# Antibody Fv variants against an actinomycete cupin

The target was a cupin from Actinomycetes, a member of a family built around a small β-barrel. The antibody Fv was modelled against a site made up of several loops and neighbouring strands.

Target sequence: MLNCTRIYADDQGAARFEDIRIPMTPEEPGPETLSVSEVFGASGLIFARAVAGGGHPDQPEPRRALGIVLAGSSEISASGETRTFTTGDILLIEDTEGVGHSSRTADGFLVALAILDPPR

Starting design: VH: QVQLVQSGAEVKKPGSSVKVSCKASGGNFNASRISWVRQAPGQGLEYLGYIIPAKDTANYNEKFKGRVTITADKSTSTAYMELSSLRSEDTAVYYCARIIFKKKGQTELAFVWGQGTMVTVSS VL: DVVMTQSPLSLPVTLGQPASISCRSSQSLLFLFAYDLLNWFQQRPGQSPRRLIYKGSNRASGVPDRFSGSGSGTDFTLKISRVEAEDVGVYYCMQGLAVPFTFGQGTKLEIK

Folding the sequences together gives this model.
Amino acid sequence: MLNCTRIYADDQGAARFEDIRIPMTPEEPGPETLSVSEVFGASGLIFARAVAGGGHPDQPEPRRALGIVLAGSSEISASGETRTFTTGDILLIEDTEGVGHSSRTADGFLVALAILDPPR
Amino acid sequence: QVQLVQSGAEVKKPGSSVKVSCKASGGNFNASRISWVRQAPGQGLEYLGYIIPAKDTANYNEKFKGRVTITADKSTSTAYMELSSLRSEDTAVYYCARIIFKKKGQTELAFVWGQGTMVTVSS
Amino acid sequence: DVVMTQSPLSLPVTLGQPASISCRSSQSLLFLFAYDLLNWFQQRPGQSPRRLIYKGSNRASGVPDRFSGSGSGTDFTLKISRVEAEDVGVYYCMQGLAVPFTFGQGTKLEIK
Repeated sequence: MLNCTRIYADDQGAARFEDIRIPMTPEEPGPETLSVSEVFGASGLIFARAVAGGGHPDQPEPRRALGIVLAGSSEISASGETRTFTTGDILLIEDTEGVGHSSRTADGFLVALAILDPPR
Repeated sequence: QVQLVQSGAEVKKPGSSVKVSCKASGGNFNASRISWVRQAPGQGLEYLGYIIPAKDTANYNEKFKGRVTITADKSTSTAYMELSSLRSEDTAVYYCARIIFKKKGQTELAFVWGQGTMVTVSS
Repeated sequence: DVVMTQSPLSLPVTLGQPASISCRSSQSLLFLFAYDLLNWFQQRPGQSPRRLIYKGSNRASGVPDRFSGSGSGTDFTLKISRVEAEDVGVYYCMQGLAVPFTFGQGTKLEIK
């Protein structure tokens, strides 16, 4: 199981966090020392860097994305809750409507964003 | 109908404070962005800051750091802007403005302005 | 702060003729390679502003289709295809990408 934080818009348009897990299963055929996730369909990949003091104001995300923090850390604020994300943390970013979330970094961060296909 | 109604005009002395209210009706108050903007007589628009009531945290124009406070009361669907240490150059019409973000499968984005509140600072 | 520069600042127009207002940003307004966080507002004499255009080119609900927005990145244009008497007022662009959000100086549209 792989831990992931989901950001989504609730029925009222407020952004919220949800802790989720991505299933990891042994590869078949193959050595049982390797486990894989499902395939995530994506149309592109963006690397985003914010310098110290950077971030963005409350804004919905333009597209569904899977974010992987590569370096540094970011504070992300949604609906009165702020969480810190650091290297290796995985985010499923689905607040494409509503008020969105804000982010801020004290020392800078780098994230990979896989632009996900719409859910089926 | 989405509507913003602001408190009435105020006349203040330099060094005092003013608190302007903005009552929202219609739409989801908590999942809005409520902004404050001012306009000095004959001048353009100047942004003061915003609040997202669901977050209860405001974002300010640093030009006004320490003088402006933006709050929201969810129980009355009312936002407030307080400006302290008033100067004559703070004489302006103060507007609240509300954006209601699109919900999935719901109403389009709406952006509504209040009627404005004249604040006059004079000795 | 992101500086928003409008031109012209005064725009006399003959009824029925087109009008064009330019807005330039000191920084790109493109959000995550998706859309520009650029708004256009109209303020008629004695009234509160109202939004005409959001995200650079999207017309707000209830805005006549003679208004259109275009441009990307740092350069934006508001066009009125045929000016009507009720279009008199001041037009402002505003960026919504970086706090503090900032406005252009305004363009006063008048009928000559």

Numbering is sequential along each chain, and antibody residues are marked VH or VL. The site included target D11 to A14, the proline-rich stretch from H56 to R63, and the segments around S79 and G98. All structures and binding changes came from computer predictions, with nothing measured. Each variant was built on and compared with the best design so far, called the working design.

## VH loops facing target E97, D58 and S79

The first variant changed K to N at position 104 of VH, in CDR-H3, where the lysine only grazed target E97. Computed binding stayed about level, and the substitution was not kept. Asparagine made the same marginal contact, suggesting that the positive charge added little.

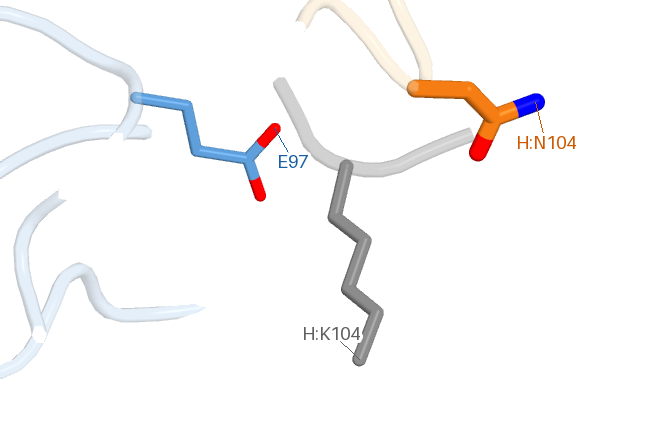
K to N at position 104 of VH beside target E97, with the old side chain gray, the new one orange and the target blue. Dashes in these pictures mark polar contacts in a single prediction; the discussion ignores those that don't recur across predictions.

Two VH substitutions came next: Y to K at position 50 and K to R at position 102. The CDR-H2 tyrosine lay against target P57 and D58, hydrogen bonding to the aspartate's side chain and backbone, while VH K102 brushed target G98. The predicted loss was large, and both were discarded. The variant could not be placed reliably on the target. Losing the tyrosine's contacts was a plausible cause, though the two effects were not separated.

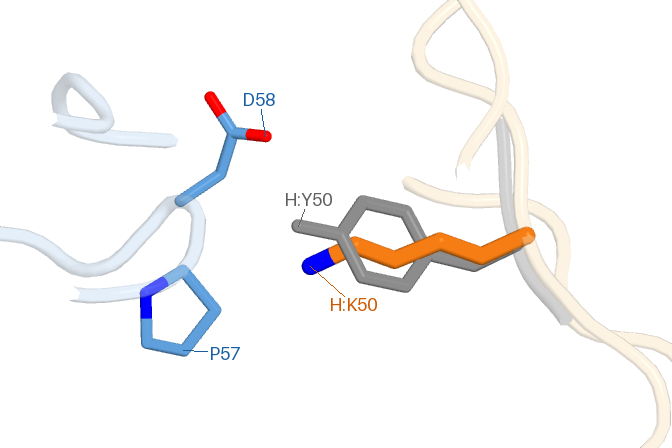
Y to K at position 50 of VH, laid onto the earlier design's pose, with target P57 and D58.

K to S at position 55 of VH replaced a lysine that formed a salt bridge with target D58, hydrogen bonded to S77 and S102, and touched S79. The variant scored about even with the working design, so lysine stayed. Serine retained only the contact with target S79. The lysine's polar bonds may have done little more than repay the cost of shedding water.

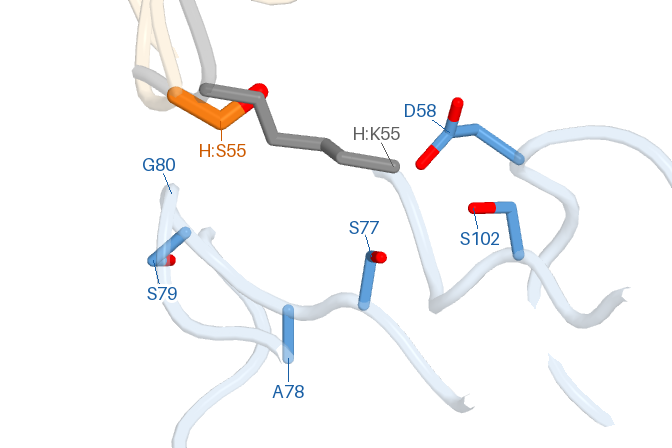
K to S at position 55 of VH, with target D58, S77 to G80 and S102.

## Around the target's D11 to A14 turn

N to Y at position 30 and K to V at position 103 were made together in VH. The asparagine had no stable contact, and the lysine skimmed target D11 and E97. Computed binding went up sharply, and this became the working design. VH Y30 rested against target Q12 and A14, and VH V103 against Q12 and G13. VH A54 also gained contact with target A14 and V99, and VH K102 with E97, while VH N28 lost its hydrogen bond to the Q12 backbone and VH A31 left G13. The less polar side chains probably covered this turn better, but neither could be credited alone.

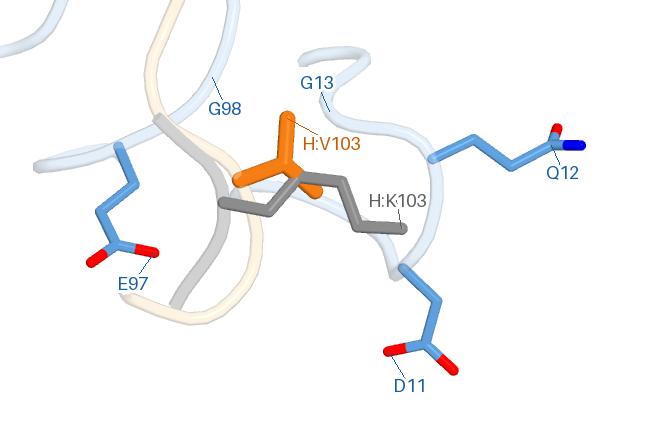
K to V at position 103 of VH, with target D11 to G13, E97 and G98.

The next variant paired K to R at position 104 of VH with A to V at position 34 of VL. The lysine's backbone now hydrogen bonded to target E97, and the alanine touched target P62. The pair scored below the working design and was dropped. Arginine added a salt bridge to target D11 and valine still met P62, but VH A54 lost target A14 and VL L32 lost its backbone hydrogen bond to R63. Either larger side chain might have shifted the fit.

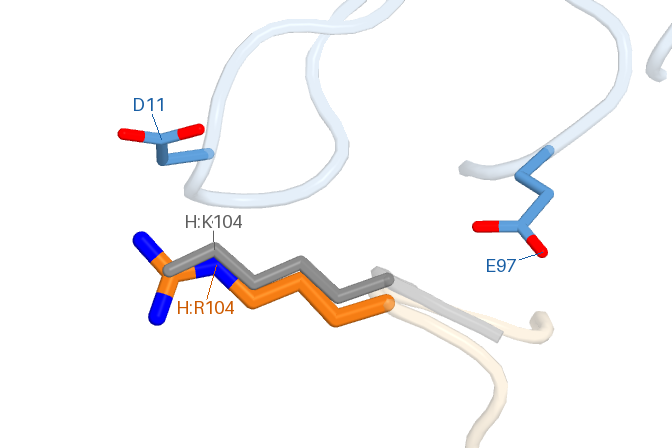
K to R at position 104 of VH, with target D11 and E97.

A to L at position 54 of VH enlarged a residue lying against target A14 and V99. Predicted binding hardly moved, and alanine was retained. Leucine additionally reached target G13, but VH Y30 came away from Q12 and A14, so the changes may have offset each other.

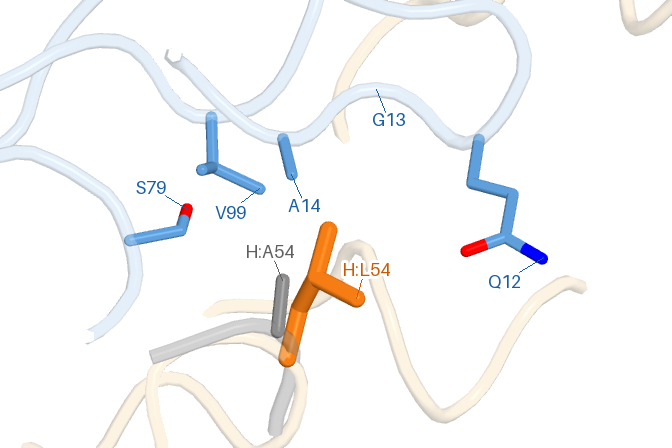
A to L at position 54 of VH, with target Q12 to A14, S79 and V99.

## The target's P57 to R63 loop and nearby I46

Y to V at position 50 of VH removed the ring and hydroxyl that engaged target D58. Computed binding went down, and tyrosine stayed. Valine made no lasting contact, probably because it was too short to reach the loop and had no side-chain hydrogen bond to offer.

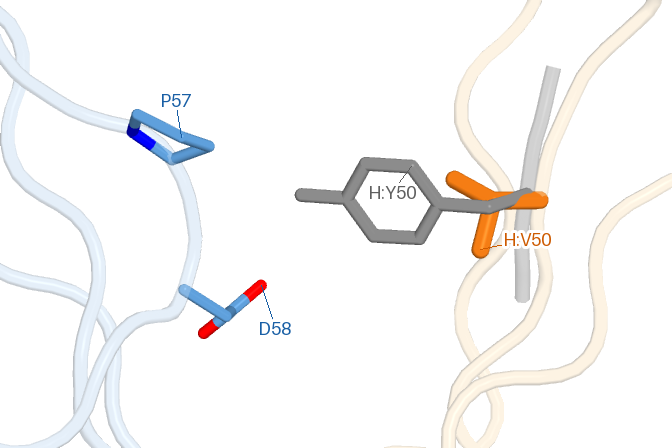
Y to V at position 50 of VH, with target P57 and D58.

In CDR-L1, F to G at position 33 of VL removed a ring that leaned on target I46. The result was a predicted gain, and glycine entered the working design. It only grazed target R63, while VL V99 gained contact with target P57. Less bulk or a more flexible backbone may have let VL settle more comfortably.

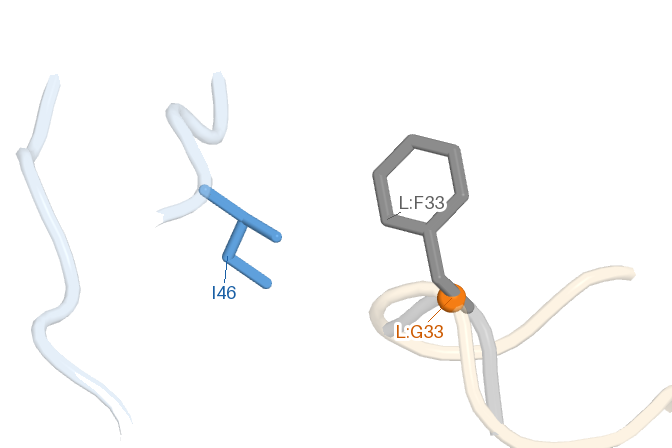
F to G at position 33 of VL, with target I46.

Y to R at position 50 of VH replaced the tyrosine contacting target P57 and D58. Computed binding fell steeply, and the variant was set aside. No dependable model of its complex emerged. Taken with the lysine and valine variants, this suggested a need for tyrosine's ring and hydroxyl. A cation may also have been unwelcome with VH R33 and K55 already beside target D58.

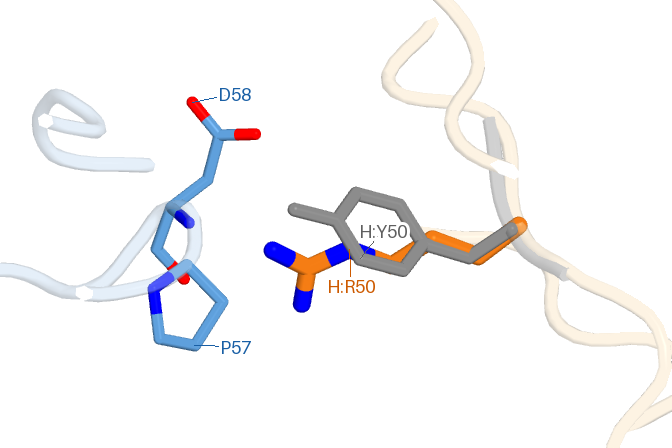
Y to R at position 50 of VH, laid onto the earlier design's pose, with target P57 and D58.

R to Y at position 33 of VH was combined with V to Y at position 99 of VL. The arginine hydrogen bonded to the backbone of target D58, and the valine touched P57. Together they gave a predicted loss, and neither was kept. VH Y33 preserved the hydrogen bond, but VL Y99 had no stable contact, and VH Y50 lost its hold on target P57 and the D58 backbone. The added rings may have crowded this patch, outweighing new CDR-H1 contacts with target Q12, G13 and R16.

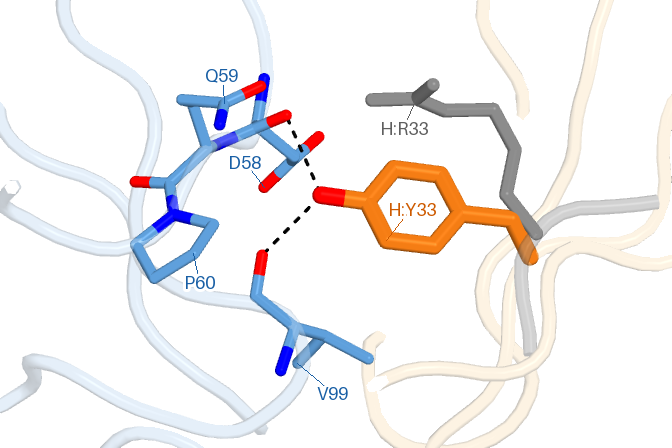
R to Y at position 33 of VH, with target D58 to P60 and V99.

## CDR-H3 and the flanking loops

I to E at position 99 of VH altered a CDR-H3 residue with no persistent target contact. The variant scored above the working design and replaced it. Glutamate made no stable contact either, so the contacts did not explain the predicted gain.

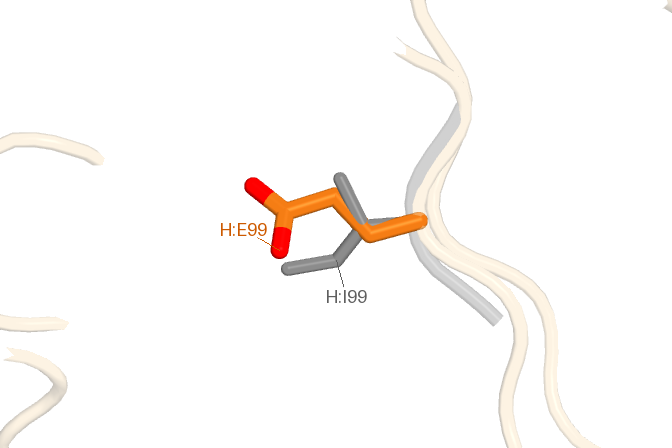
I to E at position 99 of VH, with no target residue close enough to draw.

K to Q at position 104 of VH changed the residue whose backbone bonded to target E97. Computed binding was essentially unchanged, and lysine remained. Glutamine kept that bond and also touched target D11. An interaction made through the backbone would explain this tolerance of neutral side chains.

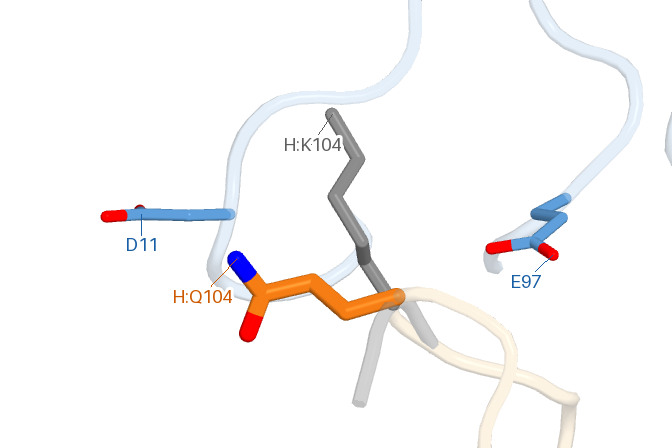
K to Q at position 104 of VH, with target D11 and E97.

Another variant joined N to H at position 28 of VH with F to S at position 31 of VL. The asparagine lightly touched target Q12, whereas the phenylalanine lay across H56, Q59 and P62. Computed binding went down, and the pair was discarded. Histidine remained marginal, and serine scarcely reached target Q59 and P62. VL L32 gained target L113, but VL Y35 and L37 lost their interactions with Q59. The missing ring seemed the likelier cause, though it was not tested alone.

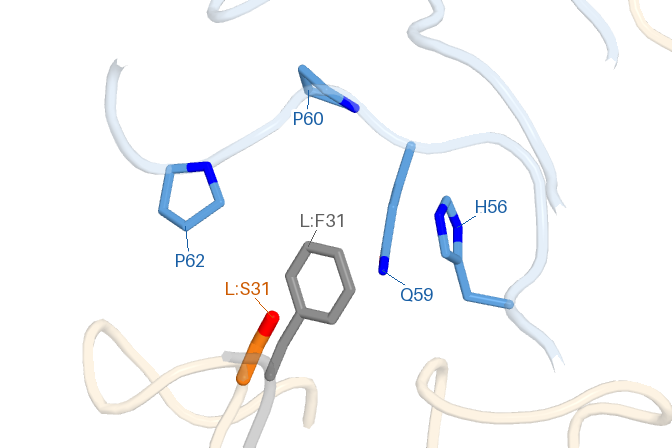
F to S at position 31 of VL, with target H56, Q59, P60 and P62.

F to Y at position 101 of VH came with L to V at position 97 of VL. The phenylalanine sat against target P60, G98 and V99, and the leucine brushed P57. The variant scored roughly level with the working design and was not adopted. Both replacements kept the same contacts, as might be expected of conservative changes.

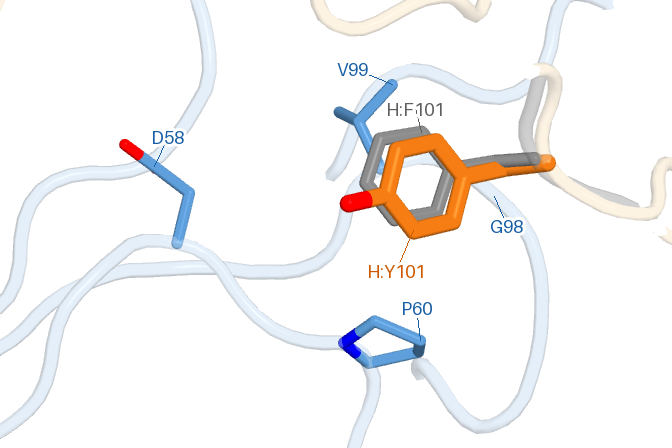
F to Y at position 101 of VH, with target D58, P60, G98 and V99.

N to L at position 28 of VH was paired with Y to S at position 35 of VL. The asparagine grazed target Q12, while the tyrosine hydrogen bonded to Q59 and rested on P62. A predicted loss followed, leaving the working design unchanged. Neither new residue held a target contact. Aromatic rings pack well against proline, so losing the tyrosine probably mattered more, although the pairing left this uncertain.

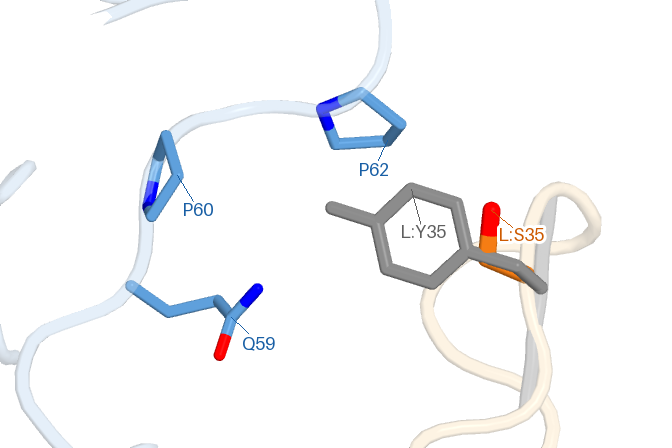
Y to S at position 35 of VL, with target Q59, P60 and P62.

## The whole interface

The best design scored far above the start in computed binding and had a confidently predicted interface. In VH it carried N to Y at position 30, I to E at position 99 and K to V at position 103. In VL it carried F to G at position 33.

Final design: VH: QVQLVQSGAEVKKPGSSVKVSCKASGGNFYASRISWVRQAPGQGLEYLGYIIPAKDTANYNEKFKGRVTITADKSTSTAYMELSSLRSEDTAVYYCAREIFKVKGQTELAFVWGQGTMVTVSS VL: DVVMTQSPLSLPVTLGQPASISCRSSQSLLFLGAYDLLNWFQQRPGQSPRRLIYKGSNRASGVPDRFSGSGSGTDFTLKISRVEAEDVGVYYCMQGLAVPFTFGQGTKLEIK

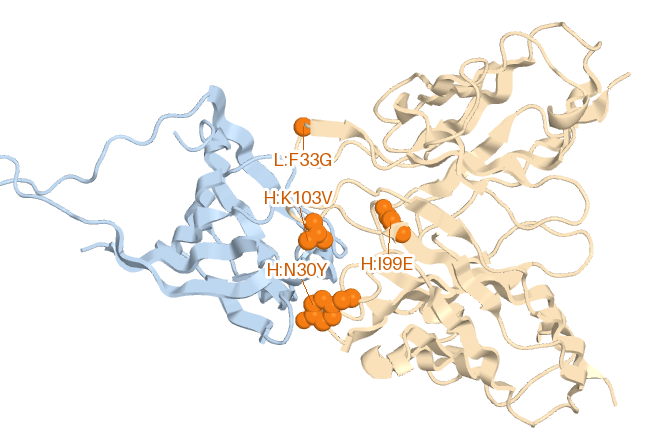
The final complex, with the target pale blue, the binder pale orange and side chains differing from the start as orange spheres.

The predictions most clearly favored tyrosine at VH 50, against target P57 and D58. Paired substitutions also supported aromatic rings at VL 31 and 35 around target Q59 and P62, and an aromatic at VH 30 together with a compact hydrophobic residue at VH 103 over target Q12 to A14. Glycine was preferred to phenylalanine at VL 33, and glutamate to isoleucine at VH 99. VH 101 accepted either ring tried, while VH 55 and 104 tolerated neutral polar side chains.

The predictions argued against a cation or a short aliphatic residue at VH 50 and, less certainly, against serine in place of VL F31 or Y35. They also disfavored tyrosines together at VH 33 and VL 99, and arginine at VH 104 combined with valine at VL 34. In both of those pairs, new contacts came at the expense of existing ones and computed binding fell.